A minibinder against an Ltp-like HTH domain protein

The target was a putative host cell surface-exposed lipoprotein of the Terrabacteria group, with an Ltp-like HTH region: MIKAATYSKTMHMSKQGIYDQLTSEYGEKYSTEAAQYAVDNLKADYNANALAKAKDYQTNMAMSPESIREQLTSTAGEKFTPEEAGYAIQHLNQ

The starting design was a minibinder of 94 residues: MSELERIFEEAKEKLSKKSPKELEGKIEELAKLFARLLKKINPEDDEAVEGYAKTFFAGYLKGEPALISTLSFMEIVQSFSEEDKEEFAKLLLQ

Predicted structure:
Amino acid sequence: MIKAATYSKTMHMSKQGIYDQLTSEYGEKYSTEAAQYAVDNLKADYNANALAKAKDYQTNMAMSPESIREQLTSTAGEKFTPEEAGYAIQHLNQ
Amino acid sequence: MSELERIFEEAKEKLSKKSPKELEGKIEELAKLFARLLKKINPEDDEAVEGYAKTFFAGYLKGEPALISTLSFMEIVQSFSEEDKEEFAKLLLQ
């Protein structure tokens, strides 16, 4: 639970990203049941996380909004939902 | 291609040539340094941050679908001061 909070608050990870990190052989090695329980009970704002990552991509990597949207939703990327990515892009320059 | 992208591509070649034991030790060093440098920006649970870095390098070097994308990891490193980025790059290429 504490590590899941770090992944959300500091690393601005998506729900799926946190689950994958919690179950990873090279991460926390949680059981699938424990990881699911942790992410289901985590108080996280995934829209805010997606927006934070979007701002970082724009600022630190000079990415266009279109490229950022793709990175946010990609299974090889951040794994946010399309809705969370849409929120992020909509609010990116506000 | 940014300088950081070039450094990471060069590092991938160098790291892939290490023996499994050498690689395990190098990844441990890199994860500890990453956690120390990130802590300057955002005080965190070092163990969770180290786990994040280890997960990145494990996927990055194996060529498997990354649990943590290279862009995700690089944008965080790009947020470090120039001095800290240089320190991290030096260890990465060593």

The site on the target comprised a helical patch around K3, Y7, T10 and M11, a stretch from Q21 into the loop carrying Y26, and a patch including K53, D56, Y57, N60, M61 and Q71. The binder covered it mainly with helices 3 and 4 and nearby loops. All structures and binding changes described here were computed, not measured. Each variant was compared with its parent, the best design up to that point.

The variant D45I with S72H was predicted to bind much more weakly than the starting design, and no reliable complex emerged. Loop residue D45 had only grazed the target, whereas S72 in helix 4 had hydrogen bonded to target Y57 and E78. Histidine may have been too bulky there, though its effect was not isolated.

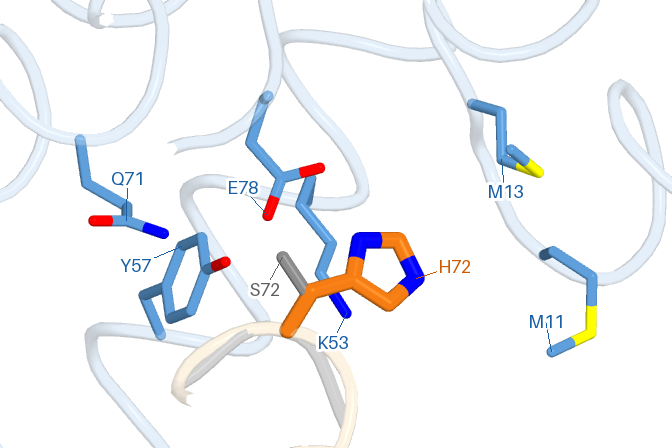
S72H near target Y57, Q71 and E78, with the old side chain gray, the new one orange and target residues blue. Each close-up shows one of several predicted models, with close polar atoms joined by dashes; the discussion ignores those that don't recur across predictions.

Pairing E75P with I76M in helix 4 lowered predicted affinity. P75 still lay against target Y57 and M61, but lost the glutamate's salt bridge to K53 and hydrogen bonds to N60; proline can also distort a helix. New contacts, including M76 against target M11, apparently did not compensate.

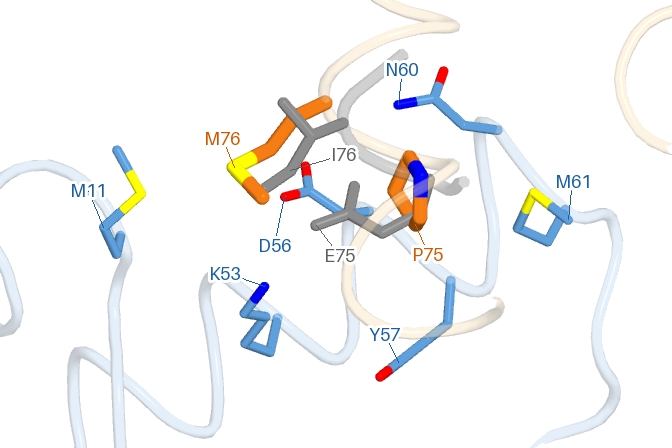
E75P and I76M with target M11, K53, Y57, N60 and M61.

With A48S and K54I in helix 3, predicted affinity was lower. A48 had nestled against target K3, T6 and Y7, its backbone hydrogen bonded to Y7, and serine only brushed them. Position 54 stayed marginal to target Y26. The more polar serine may have suited the snug contact poorly.

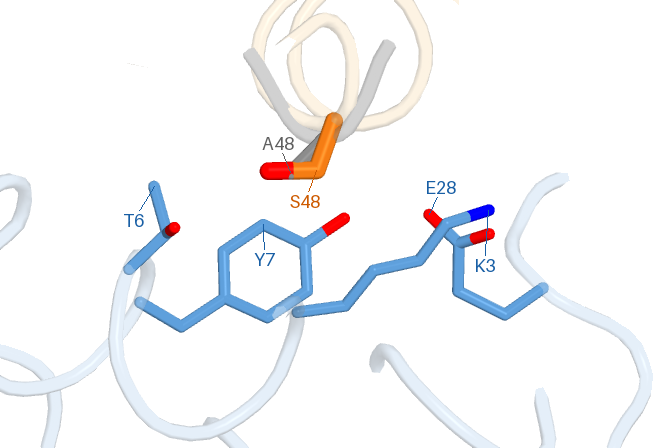
A48S beside target K3, T6 and Y7.

The replacements E47W and I76D cut predicted affinity sharply, leaving the binder's placement uncertain. Loop residue E47 had formed a salt bridge with target K3, which tryptophan cannot do. I76 had scarcely reached the target, so a charge there may instead have disturbed the binder's own packing.

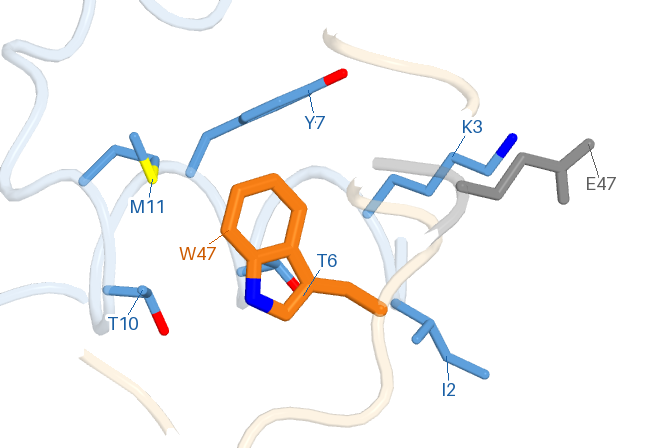
E47W laid onto the parent's pose, near target K3, T6 and Y7.

A variant carrying S72Y and M74D was predicted to bind far more weakly, and had no well-defined binding mode. Tyrosine probably crowded the space where S72 had met target Y57 and E78. Aspartate, meanwhile, put a charge where M74 had made a nonpolar contact with target M61.

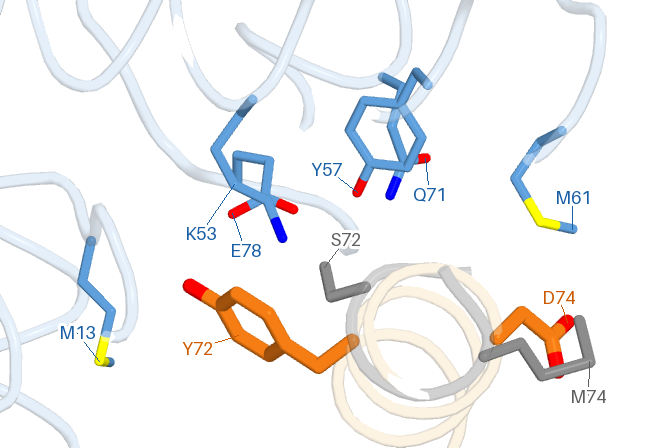
S72Y and M74D on the parent's pose, with target Y57, M61 and E78.

E47I together with A58L gave lower predicted affinity. Isoleucine gave up the salt bridge and hardly reached target K3, while L58 in helix 3 rested on target Y26 as alanine had. The lost charge pair was a plausible cause, although a cost from the larger leucine could not be excluded.

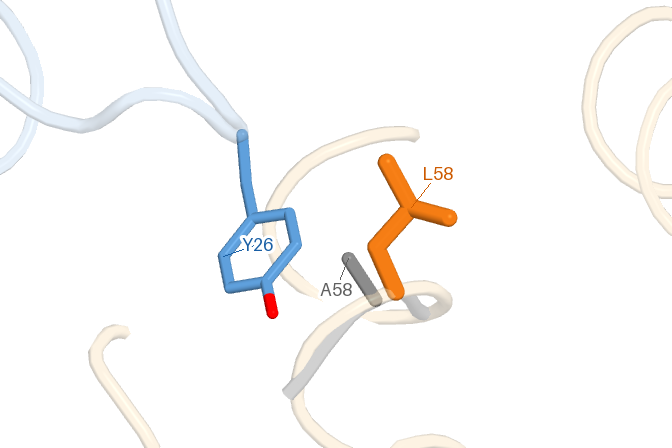
A58L beside target Y26.

For Y52E with E75D, predicted affinity was much lower, and the complex could not be modelled with confidence. Y52 in helix 3 had lain against target M11 and M13, whose nonpolar side chains suit a ring better than a carboxylate. Aspartate kept the charge at binder position 75 but shortened its reach.

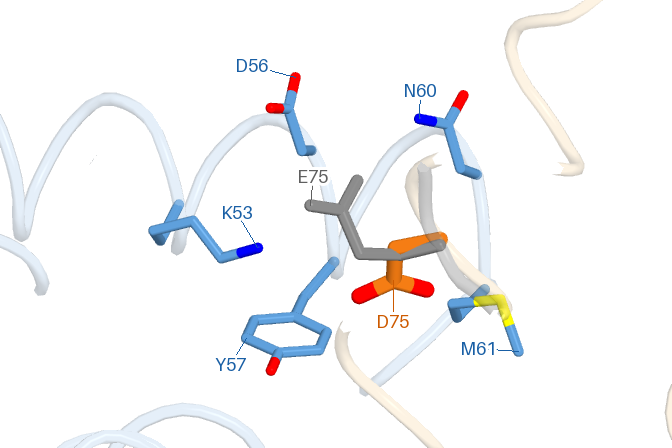
E75D on the parent's pose, among target K53, D56, Y57 and N60.

Combining L38N and Q78I produced a large fall in predicted affinity, with no dependable structure to inspect. L38 in helix 2 had touched target M11, and Q78 in helix 4 had leaned on target N60 and M61. Polar asparagine was probably a poorer partner for methionine, and branched isoleucine may have fitted less well than glutamine.

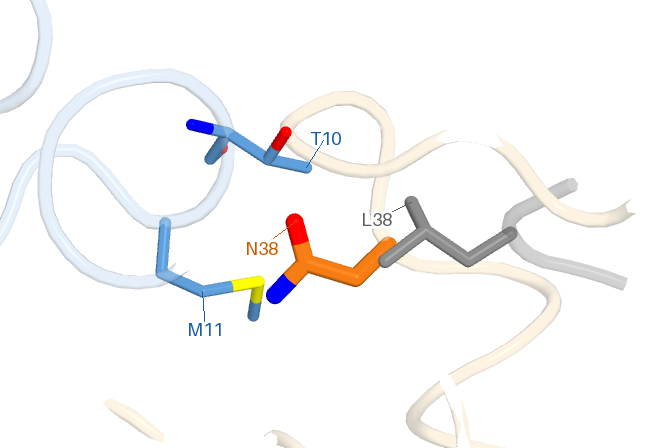
L38N on the parent's pose, beside target T10 and M11.

The F34S and S69Q variant was predicted to bind much more weakly, and its contacts were unresolved. Loop residue S69 had hydrogen bonded to target Q71. F34 in helix 2 had only skimmed target M11, so removing its ring may have mattered more to the binder's fold than to the interface.

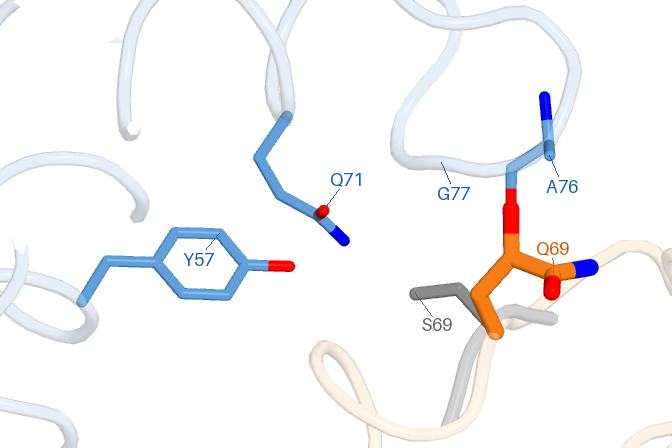
S69Q near target Q71, A76 and G77.

With Y52R and M74G, predicted affinity dropped steeply and no convincing arrangement was found. Both replacements removed partners of target methionines, Y52 from M11 and M13, and M74 from M61. Either charge at position 52 had now accompanied a large loss, suggesting a preference for an uncharged, largely nonpolar side chain.

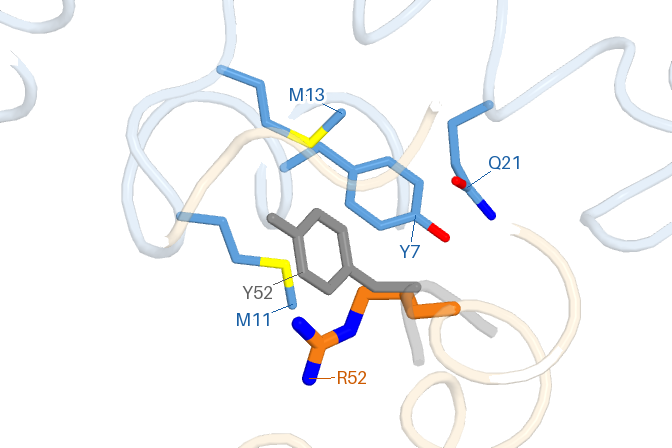
Y52R with target Y7, M11, M13 and Q21.

F34R plus L71I left predicted affinity far lower and the binding geometry undetermined. L71 in helix 4 had fitted against target M63 and Q71. Isoleucine is similarly nonpolar but differently shaped, and arginine put a charge at a possibly buried position; either could have been responsible.

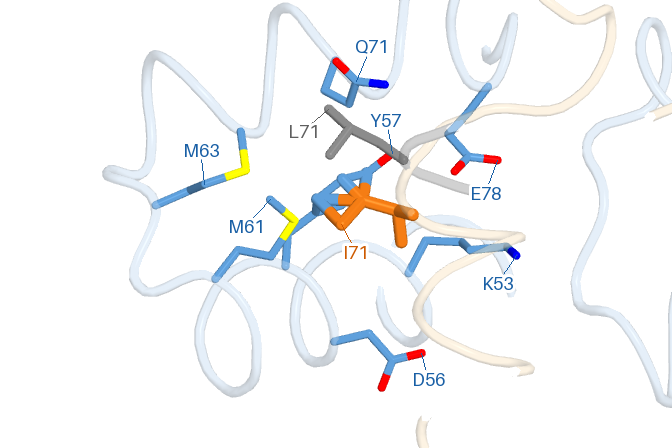
L71I near target Y57, M61, M63 and Q71.

The variant with E44D and E75K was predicted to bind more weakly. In the binder's loop, D44 kept the hydrogen bond to target T10 and added one to T6. K75 touched only target D56, losing the links to K53, Y57, N60 and M61. An acid therefore seemed preferable at position 75, despite the like charge of target D56 nearby.

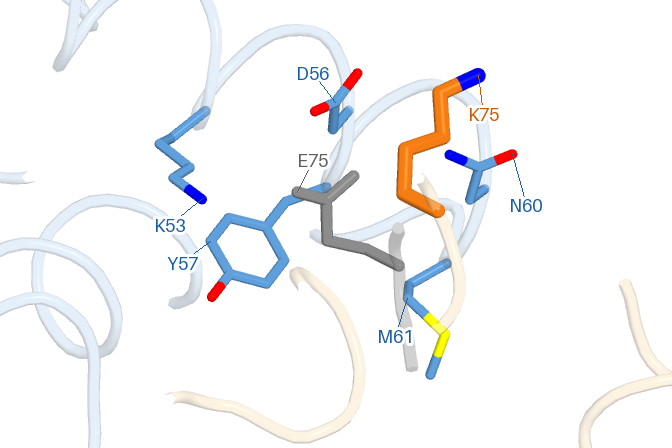
E75K among target K53, D56, Y57, N60 and M61.

The variant with E44T and K62R was predicted to bind more tightly, and became the parent. E44 had hydrogen bonded to target T10, and K62 in helix 3 to target Y26, yet both new side chains made only glancing contact. The contacts did not explain the gain, and neither replacement could be credited alone.

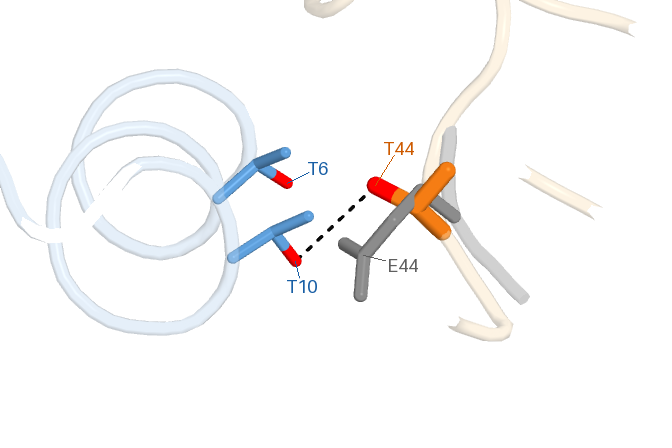
E44T beside target T6 and T10.

On this parent, L67P and E75M lowered predicted affinity. Loop residue L67 had touched target S24 and made a backbone hydrogen bond with K79; proline lay against target D20 and Q21 instead. M75 retained packing with target D56, Y57 and N60 but no salt bridge or hydrogen bonds, suggesting that packing alone was insufficient there.

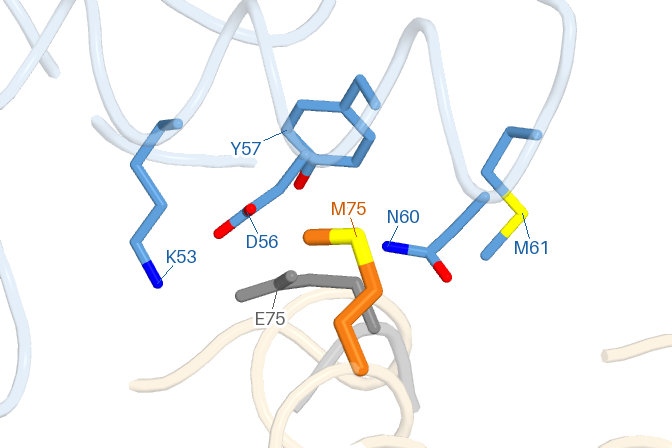
E75M with target K53, D56, Y57 and N60.

Adding L38F and G51A raised predicted affinity, and both were carried forward. F38 reached target T10 as well as M11. A51 in helix 3 kept the backbone hydrogen bond to target Q21 and gained contact with G27, although binder F34 and M74 lost their methionine contacts. Better filling of space, or alanine's greater helix propensity, may have contributed.

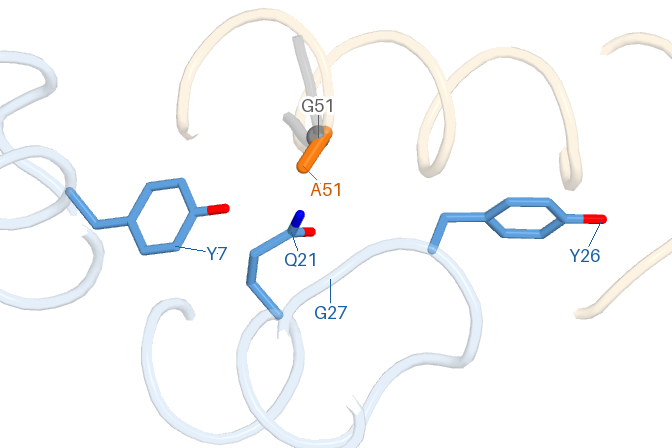
G51A near target Y7, Q21, Y26 and G27.

Against the new parent, S69N with E75D was predicted to bind more weakly. N69 kept the hydrogen bond to target Q71 and added contacts with A76 and G77, while D75 preserved the salt bridge to target K53 and hydrogen bonding to N60. These contacts offered no clear reason for the decline.

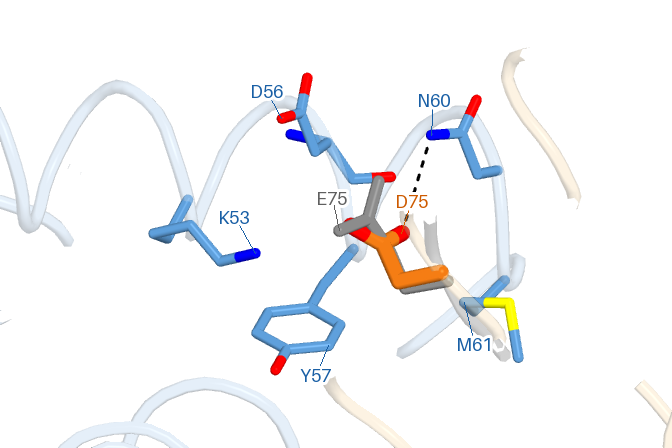
E75D beside target K53, D56, Y57, N60 and M61.

Predicted affinity was lower with S69Q and L71Y. Q69 still hydrogen bonded to target Q71 and also touched A76 and G77. Y71 exchanged leucine's contacts with target Y57, M63 and Q71 for M61, which binder Q78 no longer touched. The ring may have been too large for leucine's place.

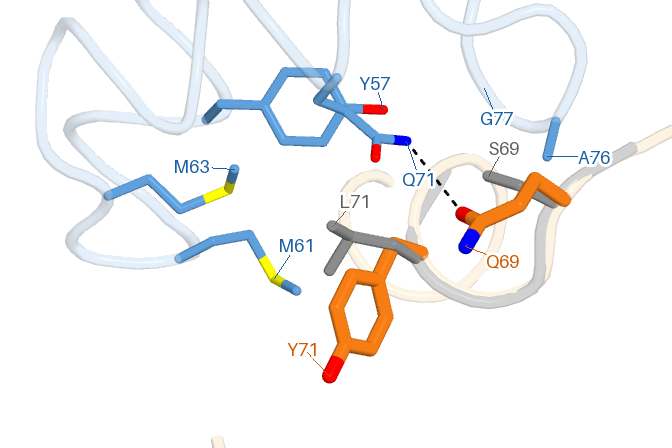
L71Y and S69Q with target Y57, M61, M63, Q71 and A76.

The best design carried L38F, E44T, G51A and K62R, and was predicted to bind far more tightly than the start, with a confidently modelled interface: MSELERIFEEAKEKLSKKSPKELEGKIEELAKLFARLFKKINPTDDEAVEAYAKTFFAGYLRGEPALISTLSFMEIVQSFSEEDKEEFAKLLLQ

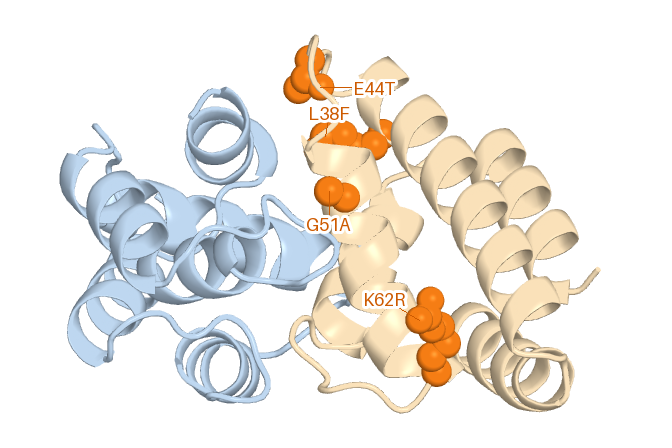
The final complex, with the target pale blue, the binder pale orange and side chains changed from the start as orange spheres.

Overall, the predictions favored nonpolar cover for target M11 and M13, supplied by binder F38 and Y52, and small side chains where helix 3 came close, with A48 against target Y7 and A51 against target G27. Binder T55, never varied, hydrogen bonded to target Q21 and S24. T44 and R62 were favored as a pair, and in the final complex they met target T6 and T10, and Y26, respectively. In and just before helix 4, the preferred set was small hydrogen-bonding serines at 69 and 72, leucine at 71, and glutamate at 75 linking target K53 and N60.

The predictions disfavored charge at binder position 52, bulky rings at 71 or 72, polar replacements at 34, 38 or 48, loss of M74, and every replacement tried for E75. Because replacements always came in pairs, these preferences remained inferences, and added contacts did not by themselves mean higher predicted affinity.